A tyrosine on a helix sits in the middle of this binding site, flanked by small hydrophobic residues, with a lysine two turns away. The target is a late competence development ComFB family protein from Bacillaceae, and the binder is a nanobody. Every structure and binding verdict here comes from computer modelling, with nothing measured.

The target: MKVFNAMEPLVAEAINDNWSEFNLPCKCEQCKNDVFALTLNNIQPRYVSKDSGMAYVRAQYFNKQMMANIYVKIAEAVNIVAKNPQCANFQRN

The starting nanobody: QVQLQESGGGSVQAGGSLRLSCVASGSNFRLIFGDWYRQAPGKQRELVAGIQIFGKTNYGDFVKGRFTISRDNAKNTVYLQMDSLKPEDTAVYYCAADVWTEPEGLIKYWGHGTQVTVSS

Numbering is sequential along each chain, with no antibody scheme. The target's central Tyr71 meets binder Phe33 from CDR1 and Ile53 and Phe54 from CDR2, while CDR3 lies along the same helix. Each mutant is compared with the reference, the best design so far, initially this one.

Is the Ile53→Leu, Leu106→Ile mutant a better binder than the reference? No, it is predicted to be far poorer. In the reference, Ile53 rests on target Tyr71, and CDR3's Leu106 covers target Lys64, Gln65 and Ala68. The mutant cannot be placed reliably. Both substitutions keep size and hydrophobicity, so branching may matter at one position or both.

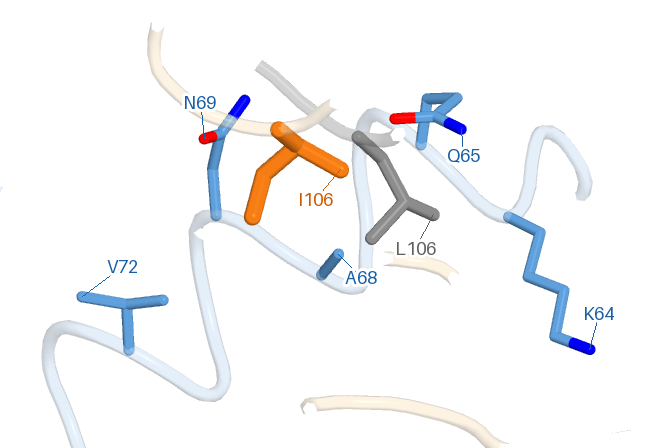
Leu106→Ile, with the old side chain gray, the new one orange, and target residues including Lys64, Gln65 and Ala68 blue. In every panel, a dashed line is a polar contact in that particular model; the text goes by what most predictions agree on, which may be fewer bonds.

What happens to binding with Arg30→Tyr and Phe54→Asn? Predicted binding drops sharply. CDR1's Arg30 only grazes the target, but Phe54 nestles among target Asn18, Phe22, Tyr71, Ile74 and Ala75. No dependable structure emerges, though a small polar asparagine seems ill suited to that mostly hydrophobic pocket.

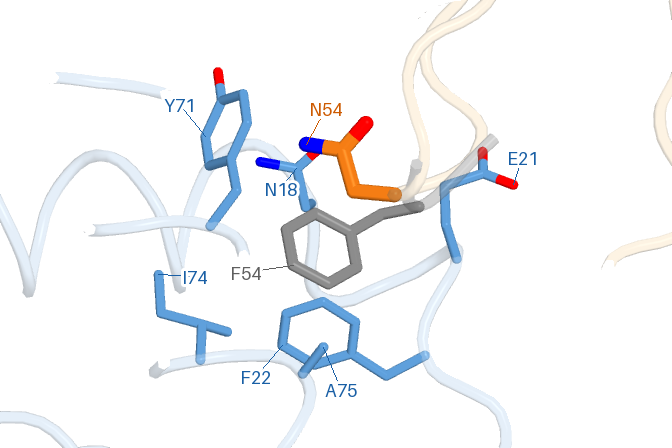
Phe54→Asn laid onto the earlier design's pose, near target Phe22, Tyr71 and Ile74.

Do Phe54→Leu and Leu106→Val make the nanobody stickier? No, it is modelled as less sticky. Leu54 reaches the same pocket residues as the ring, while Val106 keeps target Gln65 but loses Lys64 and Ala68. Smaller side chains probably cost more than is gained elsewhere, including a salt bridge from binder Arg30 to target Glu76.

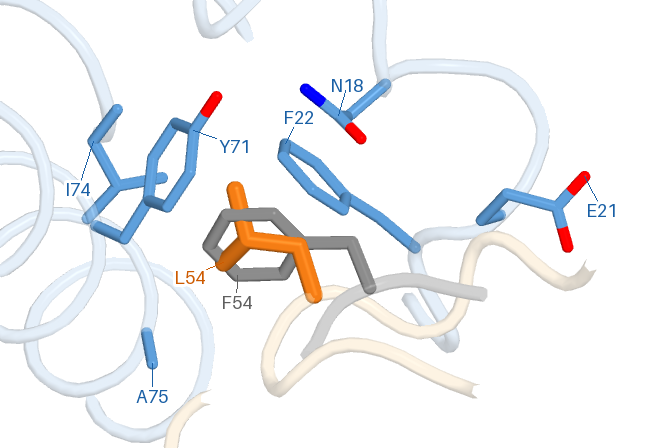
Phe54→Leu among target Asn18, Phe22, Tyr71, Ile74 and Ala75.

Do Arg30→Leu and Gln52→Asn give a better or a worse binder? A better one, by prediction, and it becomes the reference. Leu30 settles against target Val72, which arginine only brushes. In CDR2, Asn52 keeps the hydrogen bond to target Asn18 and adds contact with Tyr71. Either gain in packing could be responsible.

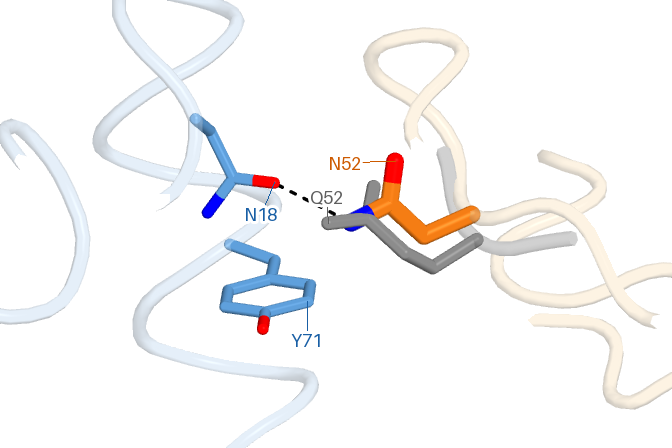
Gln52→Asn beside target Asn18 and Tyr71.

Does the Phe33→Trp, Asp98→Glu mutant beat the reference? Yes, it is predicted to bind better, and both substitutions carry forward. Trp33 stays on target Tyr71 and trades Lys64 for Ala68. CDR3's longer Glu98 keeps the salt bridge to target Lys64 and now lies against it too. Binder Ile32 also reaches the tyrosine, and binder Lys108 no longer crowds the target lysine's positive charge.

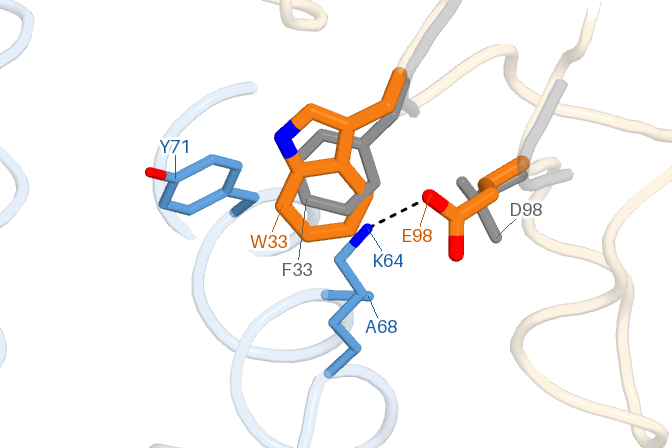
Phe33→Trp and Asp98→Glu with target Lys64, Ala68 and Tyr71.

How does binding respond to Trp33→Phe and Trp100→Tyr? Computed binding decreases. Phe33 retains target Tyr71 but gives up Ala68. In CDR3, Trp100 spans target Ala68, Asn69 and Val72, whereas tyrosine holds only Val72. The smaller rings appear to cover too little of the helix.

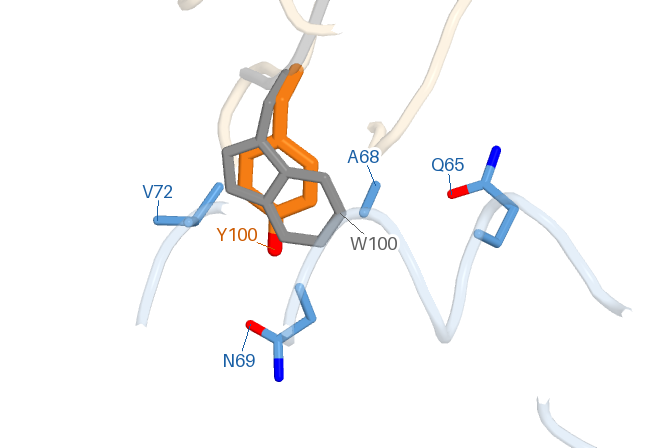
Trp100→Tyr facing target Ala68, Asn69 and Val72.

Is the nanobody stickier with Lys56→Arg and Trp100→Tyr? No, less sticky in the model. CDR2's Lys56 hydrogen bonds to the backbone of target Asp17, while arginine merely leans on that residue. Tyr100 keeps target Val72 and hydrogen bonds to Asn69, but again loses Ala68. The new bond apparently cannot offset the combined losses.

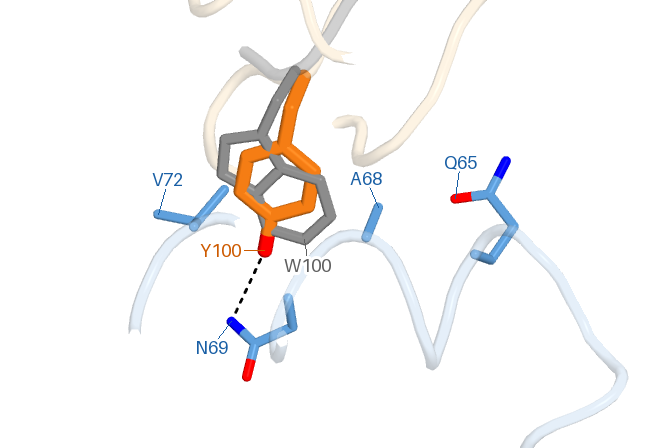
Trp100→Tyr alongside target Gln65, Ala68, Asn69 and Val72.

Is the binder better or worse for Gly55→Tyr and Glu98→Trp? Much worse, as predicted by the model. CDR2's position 55 hardly meets target Glu21 either way. Trp98 still touches target Lys64 but cannot form the salt bridge, a plausible cause, although replacing glycine could also strain CDR2.

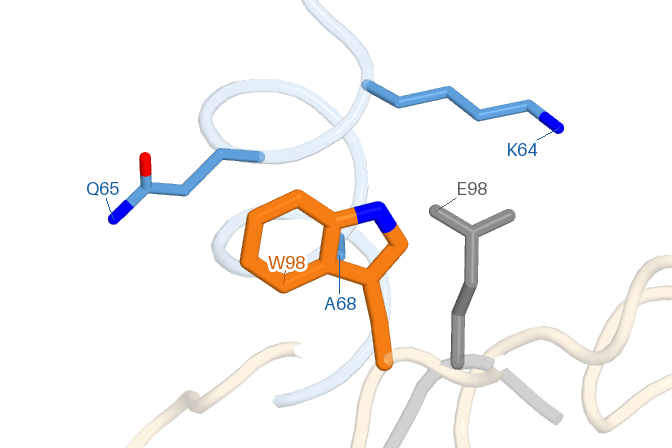
Glu98→Trp near target Lys64, Gln65 and Ala68.

Does the mutant with Glu98→Asp, Pro103→Asp and Gly105→Asn outdo the reference? Yes, it is the better predicted binder and takes over as reference. Asp98 keeps the salt bridge to target Lys64, though not the packing. Before and after, position 103 has no lasting contact and 105 only skims target Gln65. The gains lie elsewhere: binder Ile32 meets target Ala68, binder Trp33 meets target Lys64, and binder Glu104 forms a backbone hydrogen bond to target Gln65. CDR3 may be settling differently, but no single substitution can be credited.

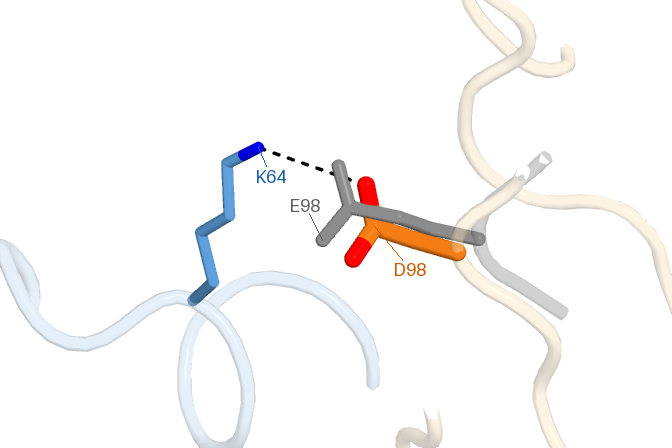
Glu98→Asp beside target Lys64.

What do Ile53→Met, Trp100→Tyr and Asn105→Gly do to binding? It is expected to fall steeply. Met53 stays on target Tyr71 and position 105 remains marginal, but Tyr100 keeps only target Val72. Binder Glu104 loses its hydrogen bond, and binder Ile32 leaves the central tyrosine. A smaller ring and a more flexible loop may compound each other.

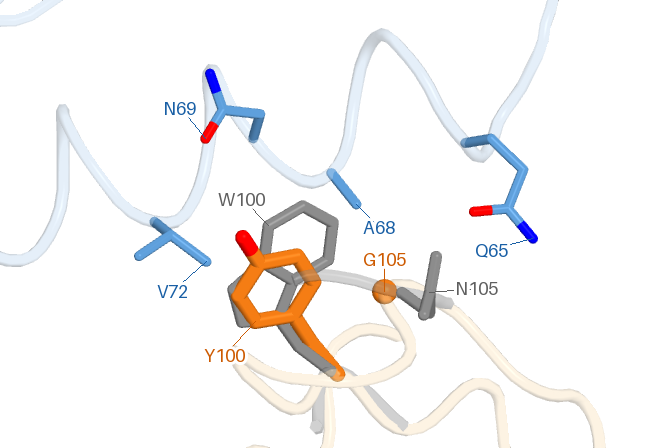
Trp100→Tyr and Asn105→Gly with target Gln65, Ala68, Asn69 and Val72.

Do Ile53→Tyr, Phe54→Met and Asn105→Arg add stickiness? No, the mutant is computed to be far less sticky. Tyr53 adds target Ala75 to Tyr71, Met54 keeps the ring's neighbours, and Arg105 stays peripheral. Only binder Ile32's contact with target Tyr71 disappears, so the contacts explain little. Perhaps flexible methionine fills the pocket less well.

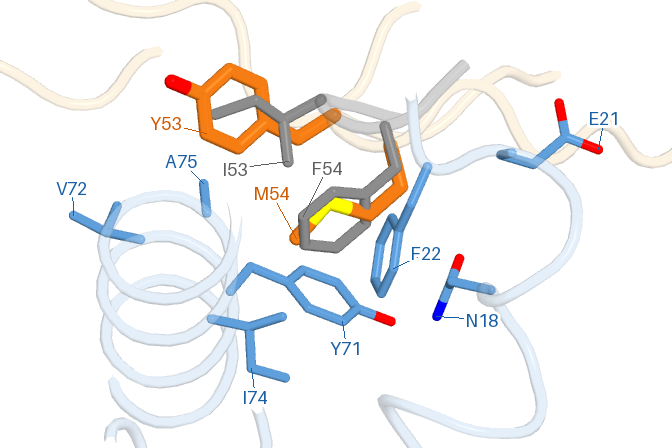
Phe54→Met and Ile53→Tyr among target Phe22, Tyr71, Ile74 and Ala75.

Do Asp98→Gln and Leu106→Thr improve or worsen the binder? They make it a far worse predicted binder. Neutral Gln98 touches target Lys64 without a salt bridge, although binder Asp35 picks one up. Thr106 adds a hydrogen bond to target Gln65 but loses Lys64, and binder Glu104's hydrogen bond goes too. The new polar contacts seem poor replacements for the original acid and leucine.

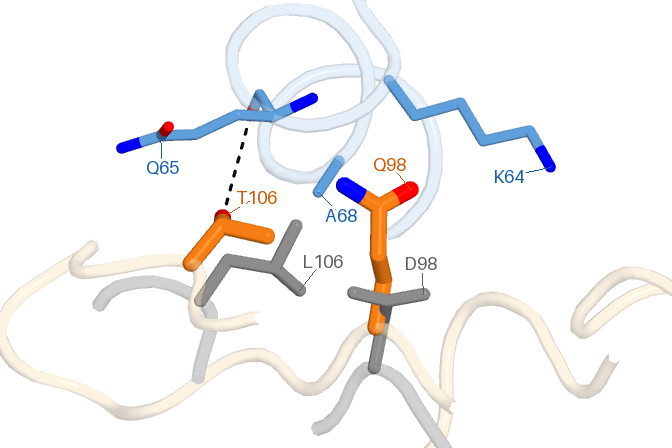
Leu106→Thr and Asp98→Gln against target Lys64, Gln65 and Ala68.

Is the Ile53→Val, Leu106→Ala mutant an improvement on the reference? No, its modelled binding is much poorer. Val53 still meets target Tyr71, but Ala106 touches only target Gln65 and loses its backbone hydrogen bond. Binder Trp100 also comes off target Ala68 and Asn69, suggesting that leucine helps seat the loop.

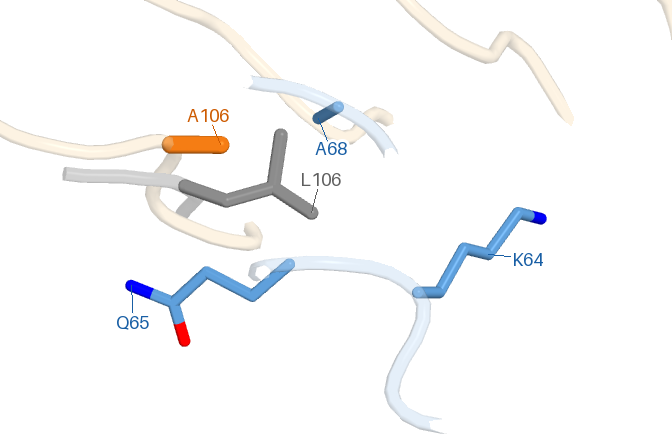
Leu106→Ala beside target Lys64, Gln65 and Ala68.

Where does binding go with Ile32→Tyr and Lys56→His? A long way down, the prediction says. In the reference, CDR1's Ile32 tucks against target Ala68 and Tyr71, and Lys56 bonds to the backbone of target Asp17. Tyrosine may be too bulky or histidine too short, but the mutant yields no trustworthy pose to check.

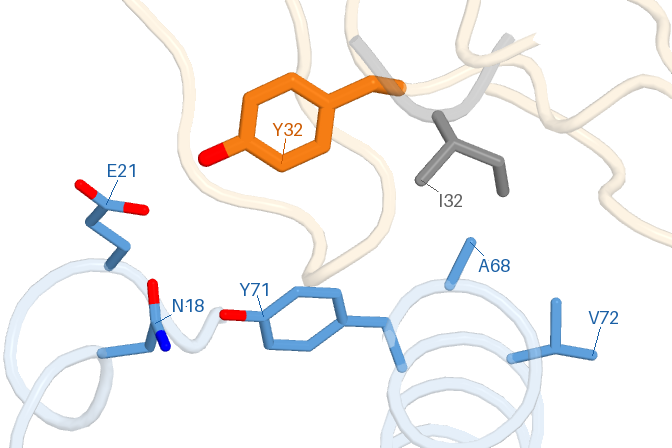
Ile32→Tyr near target Ala68, Tyr71 and Val72.

Does the nanobody stick better with Phe54→Tyr and Leu106→Val? No, it is expected to be far less sticky. The substitutions alter the ring in the pocket and the leucine over target Lys64, Gln65 and Ala68, and the new contacts are too uncertain to read. Burying a hydroxyl could be costly, as could valine's shorter reach.

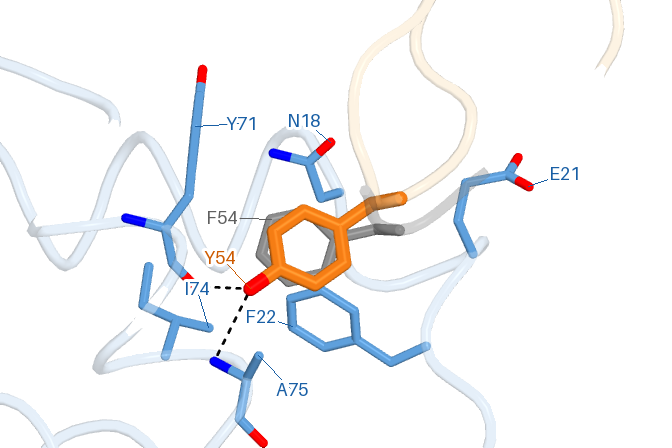
Phe54→Tyr among target Asn18, Phe22, Tyr71, Ile74 and Ala75.

Do Lys56→Gly, Trp100→Tyr and Asn105→Gly leave a better or a worse binder? A much worse one in the model. Gly56 loses the bond to target Asp17, Tyr100 holds only target Val72, and Gly105 loses even its faint contact. Binder Ile32 and Ile53 both leave target Tyr71, and binder Glu104's hydrogen bond disappears, suggesting that all three loops loosen.

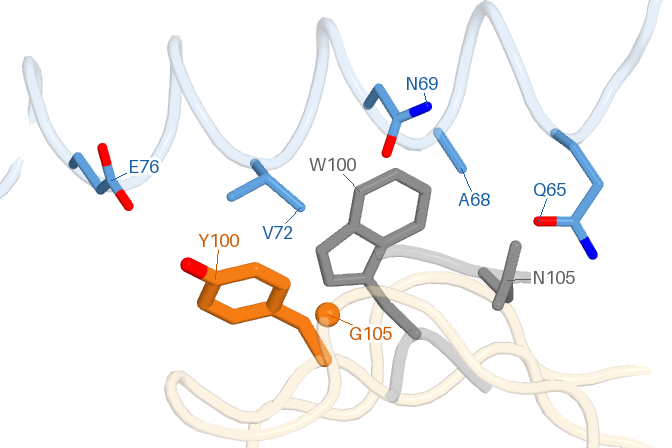
Trp100→Tyr and Asn105→Gly near target Gln65, Ala68, Asn69, Val72 and Glu76.

The best design overall carries Arg30→Leu, Phe33→Trp, Gln52→Asn, Pro103→Asp and Gly105→Asn, with position 98 back at aspartate. It is predicted to bind far better than the start, through a confidently modelled interface.

Its sequence: QVQLQESGGGSVQAGGSLRLSCVASGSNFLLIWGDWYRQAPGKQRELVAGINIFGKTNYGDFVKGRFTISRDNAKNTVYLQMDSLKPEDTAVYYCAADVWTEDENLIKYWGHGTQVTVSS

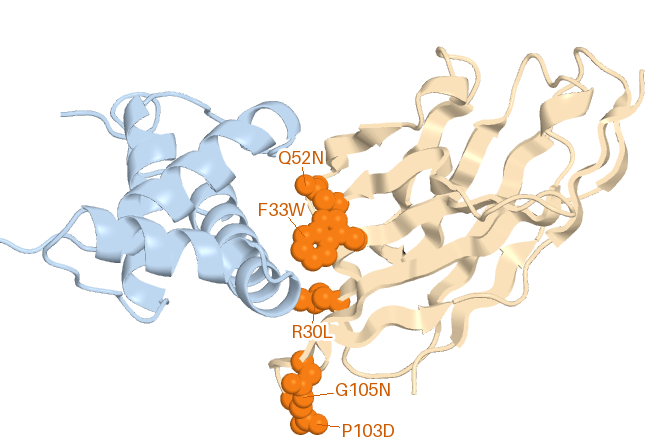
The final complex, with the target pale blue, the binder pale orange, and side chains that differ from the start as orange spheres.

For this target, the predictions favor close hydrophobic cover of the helix around Tyr71. On the binder, that means Phe54 in the pocket, isoleucines at 32 and 53, broad tryptophan rings at 33 and 100, and leucines at 30 and 106. They also favor polar anchors around that core: an acid at 98, either aspartate or glutamate, for target Lys64, Asn52 for target Asn18, Lys56 for the backbone of target Asp17, and a CDR3 backbone placed to hydrogen bond with target Gln65.

The predictions go against binders that replace Phe54, shrink Trp100, shorten or rebranch Leu106, or remove the charge at 98. Every mutant combines substitutions, so these preferences are inferred from patterns, but even conservative swaps at the core positions deserve caution.